Nanobody mutants against a TraR/DksA family regulator

The target is a TraR/DksA family transcriptional regulator from a Bacteroidales bacterium: MKNSEIEELIKKEIDKTRKLIEVYKEETKPVAPDCTIDILARNDAMNNMSRVSALLQQAKAKLAALELSLTKVGTPQFGKCVGCGKQIPIGRILVRPESLYCIECSE

The starting nanobody, numbered sequentially along its chain, is: EVQLVESGGGLVQAGGSLRLFCAASGFTVSSYQIAWLRQAPGKRREWVALINRGGTTSYADSVKDRFTISRDNAKNTVSLQMNSLKPEDTAIYFCARDGGPGSVLWGQGTQVTVSS

Here is the predicted structure of the unmutated complex.
Amino acid sequence: MKNSEIEELIKKEIDKTRKLIEVYKEETKPVAPDCTIDILARNDAMNNMSRVSALLQQAKAKLAALELSLTKVGTPQFGKCVGCGKQIPIGRILVRPESLYCIECSE
Amino acid sequence: EVQLVESGGGLVQAGGSLRLFCAASGFTVSSYQIAWLRQAPGKRREWVALINRGGTTSYADSVKDRFTISRDNAKNTVSLQMNSLKPEDTAIYFCARDGGPGSVLWGQGTQVTVSS
């Protein structure tokens, strides 16, 4: 697979992840208290905020890794496992371009 | 709080030297692979150098023999010595902790400008 094709795949995943982060940021914004809202509706909103906040953190972590992977495309460091230095199989990279560890080091 | 902070950037004449520092808070630099990267105007961010946990270093071809990455475990810093600077080295320089999706951490960047 050509370096330009790998680069474009990673850029598309970055764009997708950035858009998802913006959606999650909007869903985690505080809502002003409203004295007409019942307690059950407020508890449901707070539970959803906590769940989406975890998704936001996961998306931010994915973005950081994708951006780092992109910087290495076309260099000998691309696809090398951070843990052991062995090459990550291209199939794993194509499915999850944010992967920085081989299967053995990720356990 | 876990963070990386770059410093040492500035304006330097072509042929000159500059030393960048990457200071870590909240984690030990020797436990991770640390990389230097740069983004020139209008270009994508590119890898420049790294130092792995065992102290082995690697460099992009464009900076090999001019740049030296080193780690100071006592100060918990990684540095990038940049010699024989060229105008094409002008970029924002970032350090990053390279430790997998949940462990990747980027610094804010420091500007290096090389004038002729």

All structures and outcomes here are computational predictions, and none is an experimental measurement.

The first mutant changes the binder's S to D at position 103, in CDR3, where the serine has no steady contact with the target. It is far inferior to the starting design by the score. The complex cannot be modelled with confidence, and since the serine had no contact to lose, the cause is unclear. The start remains the incumbent.

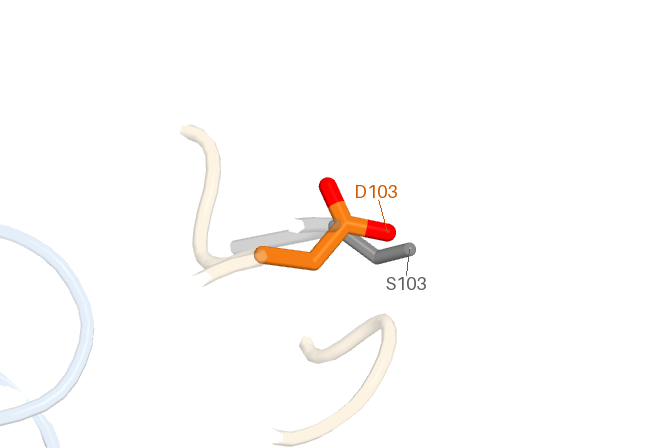
S to D at position 103, with the old side chain gray and the new one orange; target residues, blue in these close-ups, are too distant to appear here. Dashes in these pictures mark polar contacts in a single prediction; only those that persist from model to model count as bonds in the text.

Next is G to M at position 102, a CDR3 glycine that only grazes the target's A61. This mutant is superior by the score and becomes the incumbent. The methionine also just brushes A61, so the contacts do not explain the gain. Replacing a flexible glycine may help settle the loop.

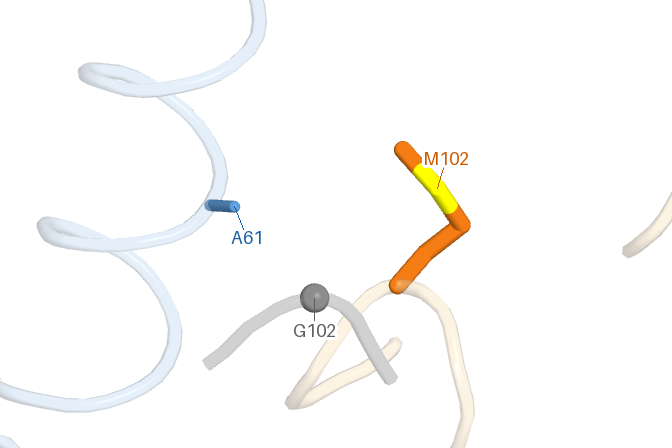
G to M at position 102, beside target A61.

In CDR3, V to I at position 104 alters a side chain that packs against the target's helical A64, A65 and L68 and its loop residue L100. By the score, the mutant is far inferior, and no reliable binding mode emerges. Isoleucine adds only one carbon, which suggests that valine already fits this hydrophobic patch closely.

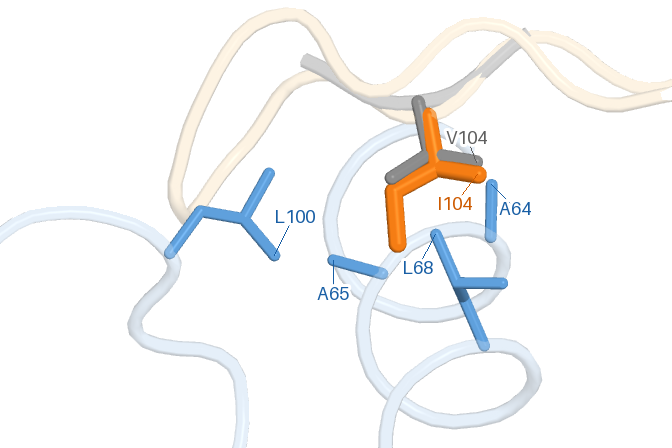
V to I at position 104, with target A64, A65, L68 and L100.

The next mutant combines L to P at position 50 with S to K at position 103. L50, in CDR2, rests on target Q77, while S103 in the incumbent lightly touches target A61, A65 and L100. The pair is inferior by the score. P50 still meets Q77, and K103 packs on A65 and L100 but brings its positive charge near the target's R96. In the binder's framework, W47 gains target L68 but loses its backbone hydrogen bond to T71 and its contact with T75, and R44 stops packing on target E7. Charge repulsion or a proline-distorted strand could be responsible.

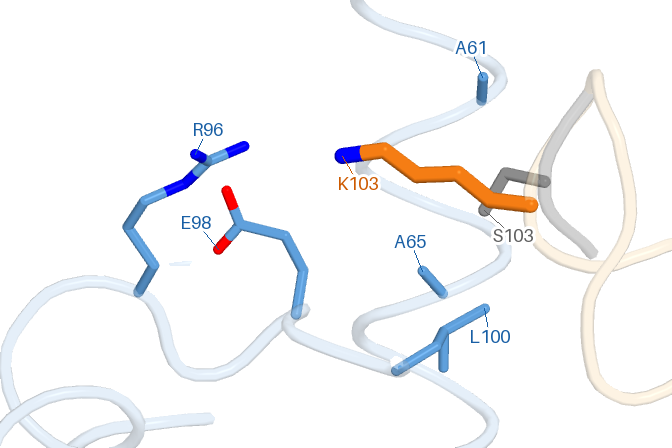
S to K at position 103, with target A61, A65, R96, E98 and L100.

D to Q at position 98 comes with S to A at position 103. D98, in CDR3, packs on target L68 and forms a salt bridge with K72, while S103 makes only its glancing contacts. The mutant is level with the incumbent by the score and is not carried forward. Q98 keeps L68, reaches V82 and hydrogen bonds to K72, and A103 packs on target A61. Binder L37, W47 and V104 lose their packing on L68, T71 and A65, respectively. Gains and losses may cancel, and a neutral polar partner for K72 seems acceptable in this combination.

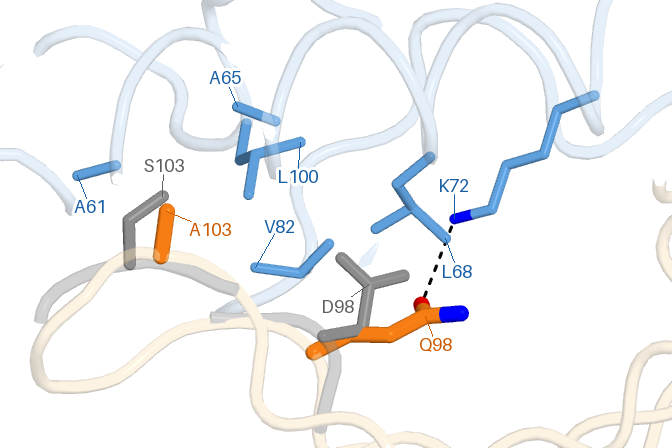
D to Q at position 98 and S to A at position 103, with target A61, A65, L68, K72, V82 and L100.

Another pair is S to V at position 58 and D to T at position 98. The CDR2 serine hydrogen bonds to target Q77, and the aspartate pairs with K72. The result is far inferior by the score, with no dependable placement on the target. Valine cannot make the serine's hydrogen bond and threonine has no charge, so either change could matter.

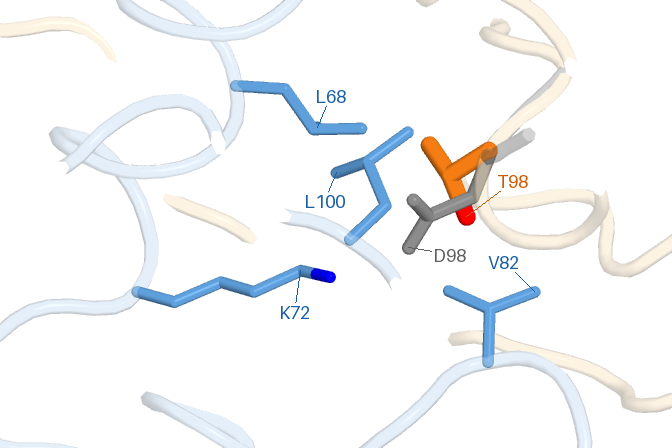
D to T at position 98, with target L68, K72, V82 and L100.

V to P at position 104 returns to the valine lying against target A64, A65, L68 and L100. This mutant is far inferior by the score, and its docking is uncertain. Proline restricts the backbone and removes an amide hydrogen. Taken with the isoleucine result, this suggests that the site needs valine's particular shape as well as a hydrophobic side chain.

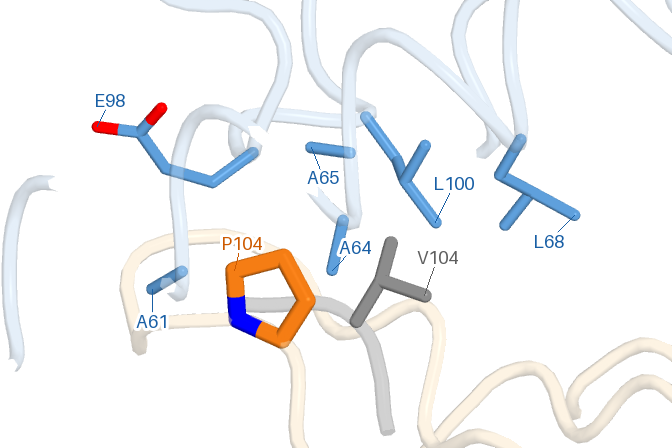
V to P at position 104, with target A61, A64, A65, L68 and L100.

L to F at position 50 is paired with S to D at position 103. The leucine packs on target Q77, and the serine skims A61, A65 and L100. Together they are far inferior by the score and yield no trustworthy complex. An aromatic ring may crowd Q77, but the aspartate already fared badly in the starting design, so phenylalanine cannot be singled out.

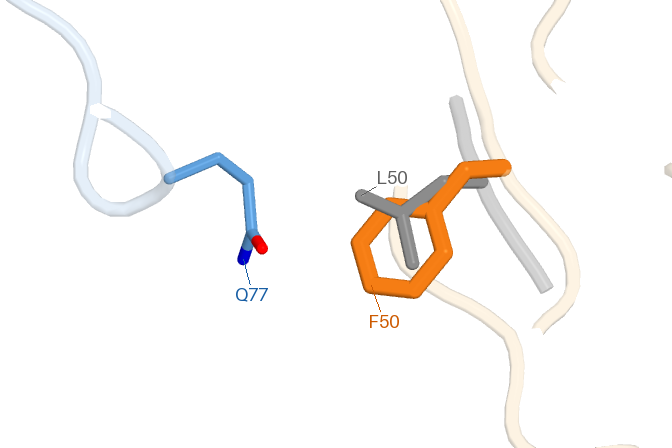
L to F at position 50, beside target Q77.

G to S at position 99 adds a small side chain to a CDR3 glycine in faint contact with target L100 and Y101. By the score it is far inferior. The prediction does not settle on an interface. Those faint contacts explain little, but the loop may need a backbone conformation or a close approach that only glycine allows.

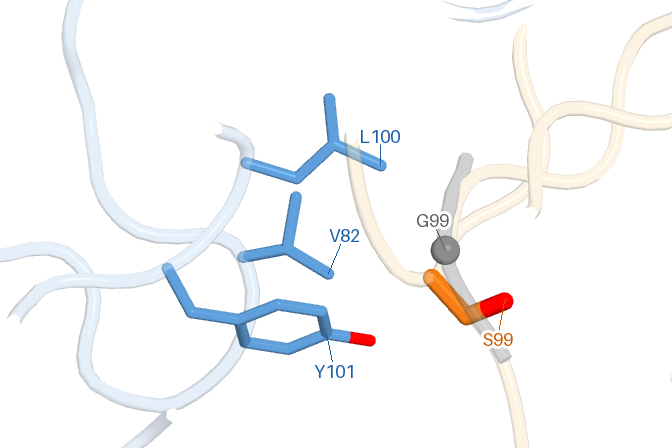
G to S at position 99, with target V82, L100 and Y101.

A single mutation, D to I at position 98, replaces the residue that lies on target L68 and pairs with K72. The mutant is far inferior by the score and has no convincing bound arrangement. Isoleucine could suit the leucine, but it offers the lysine neither a charge nor a hydrogen bond, and its branching near the backbone may also fit poorly.

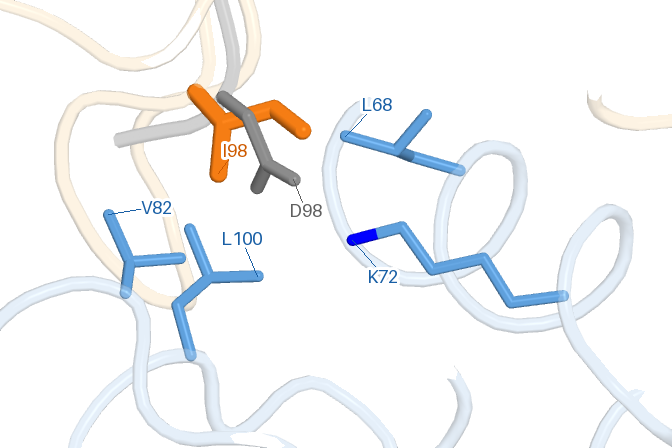
D to I at position 98, with target L68, K72, V82 and L100.

The following mutant has Q to V at position 33 and G to V at position 99. Q33, in CDR1, grazes target K72 and V82, as G99 does L100 and Y101. The combination is far inferior by the score, and its position on the target is unresolved. Since even serine was poorly tolerated at 99, valine there could be enough, leaving the effect at 33 unknown.

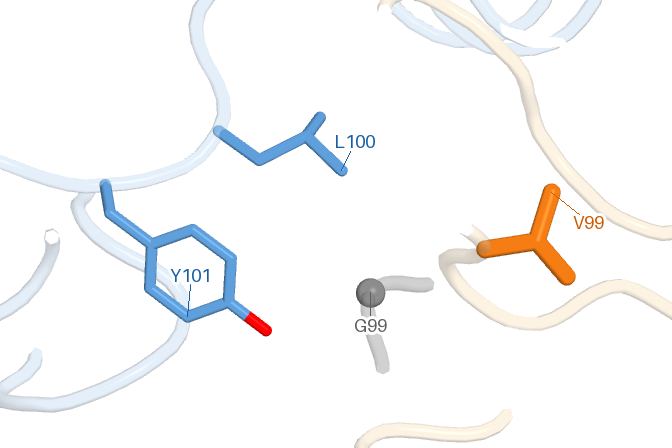
G to V at position 99, with target L100 and Y101.

Q to R at position 33 changes only that CDR1 glutamine at the edge of target K72 and V82. It is far inferior by the score, without a credible model of the complex. A longer, positive side chain might repel K72 or disturb its salt bridge with binder D98.

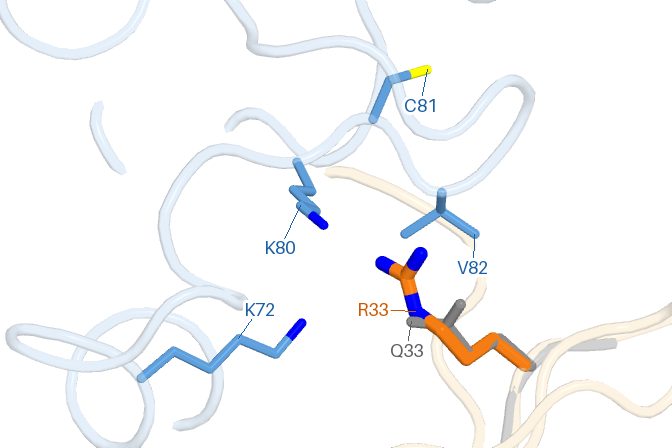
Q to R at position 33, with target K72, K80, C81 and V82.

S to A at position 103 now appears alone, removing the hydroxyl from a residue that brushes target A61, A65 and L100. The score places it far inferior to the incumbent, and no firm pose is found. The contacts do not account for this. The same alanine was tolerated alongside Q98, so the effect of position 103 seems to depend on the rest of the loop.

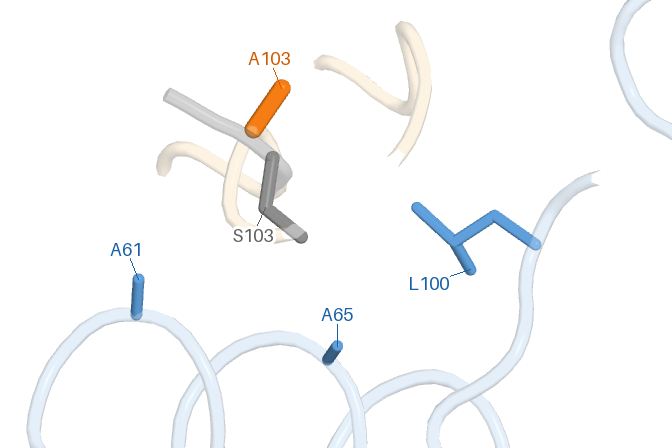
S to A at position 103, with target A61, A65 and L100.

D to I at position 98 is next joined by M to E at position 102. The aspartate contacts target L68 and K72, and the methionine grazes A61. This mutant is far inferior by the score and cannot be placed reliably. I98 did as badly alone, so little can be learned about glutamate at 102.

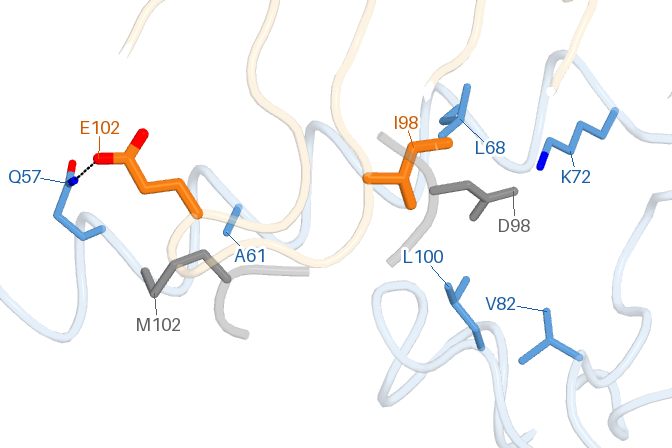
D to I at position 98 and M to E at position 102, with target Q57, A61, L68, K72, V82 and L100.

D to T at position 98 is combined with G to R at position 100. D98 holds the salt bridge to target K72, and the backbone of G100, in CDR3, hydrogen bonds to target Y101. By the score, the pair is far inferior, with the binding geometry left in doubt. Threonine gives up the charge pair, and arginine may displace the backbone from Y101, but their effects cannot be separated.

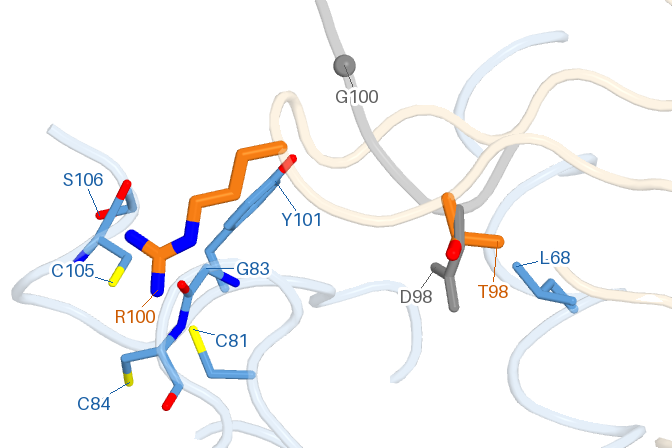
D to T at position 98 and G to R at position 100, with target L68, C81, G83, C84, Y101, C105 and S106.

A to I at position 96 also comes with G to R at position 100. The CDR3 alanine lightly touches target L68, and the glycine makes the backbone bond to Y101. The mutant is far inferior by the score and gives no well-defined complex. Both mutations add bulk where space may be scarce. Arginine at 100 is suspect after two such results, though it is never tested alone.

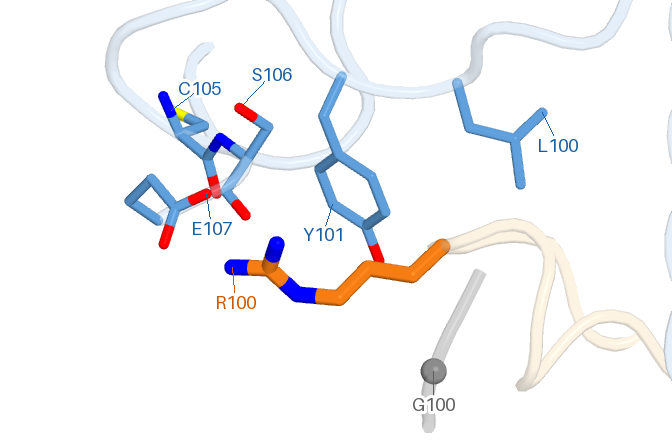
G to R at position 100, with target L100, Y101, C105, S106 and E107.

D to V at position 98 again alters the binder's contact with target L68 and K72. It is far inferior by the score, and the modelled placement is unreliable. Valine is close to aspartate in size, so bulk alone is an unlikely cause. Like isoleucine, it branches near the backbone and has no polar group for the lysine.

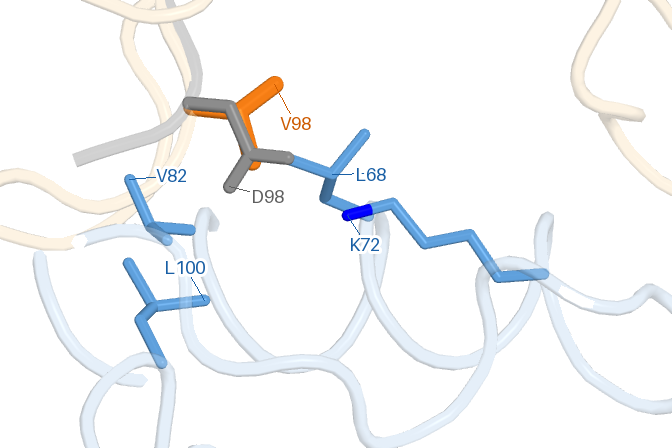
D to V at position 98, with target L68, K72, V82 and L100.

D to E at position 98 is paired with S to D at position 103. The old aspartate meets target L68 and K72, and the serine skims A61, A65 and L100. This mutant is superior by the score and becomes the incumbent. E98 keeps L68 and the K72 salt bridge and also packs on V82, while D103 packs on target L100. Binder M102 now packs on Q57 and A61, although L37 loses L68. Glutamate may combine the reach of glutamine with the charge of aspartate. D103 fared badly in other settings and E98 is never tested alone, so the gain belongs to the pair.

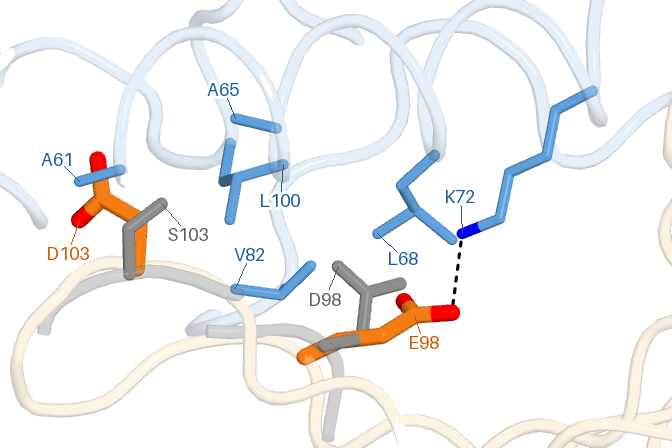
D to E at position 98 and S to D at position 103, with target A61, A65, L68, K72, V82 and L100.

The best design overall carries D to E at position 98, G to M at position 102 and S to D at position 103. It is far superior to the start by the score, and its predicted interface is moderately confident.

Its sequence is: EVQLVESGGGLVQAGGSLRLFCAASGFTVSSYQIAWLRQAPGKRREWVALINRGGTTSYADSVKDRFTISRDNAKNTVSLQMNSLKPEDTAIYFCAREGGPMDVLWGQGTQVTVSS

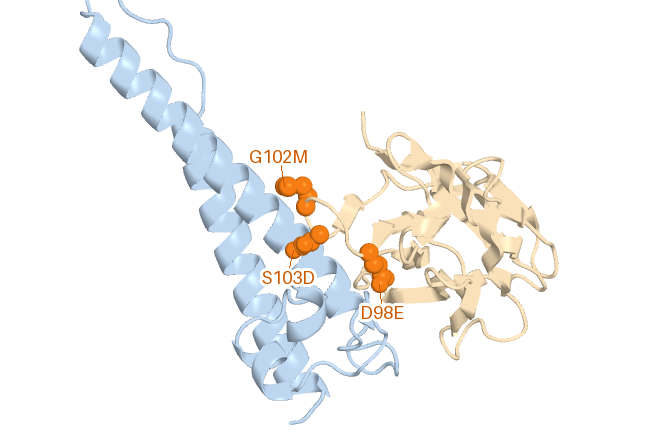
The final complex, with the target pale blue, the binder pale orange and the side chains that differ from the start as orange spheres.

The predictions favor a binder that covers the target's helical face around A64, A65 and L68 with closely fitting hydrophobic side chains. Binder V104 does this, and W106 packs on A64, E67 and L68 and hydrogen bonds to the A64 backbone. Framework L37, R45 and W47 gather around target T71, with W47 also making a backbone hydrogen bond there. R44 forms a salt bridge with target E7, L50 and S58 engage Q77, and R53 bonds to the G83 backbone. Most of these binder residues are never varied, so their roles rest on modelled contacts.

In CDR3, the predictions favor a polar, preferably acidic, partner for target K72 at position 98, with glutamate also reaching V82. They favor keeping glycine at 99 and probably at 100 beside target Y101, and placing methionine at 102 against Q57 and A61. Aspartate at 103 is favored only in the company of E98 and M102. They disfavor isoleucine or valine at 98, isoleucine or proline at 104, and arginine at 33 near target K72. With less certainty, since neither is tested alone, they also disfavor threonine at 98 and lysine at 103 near target R96.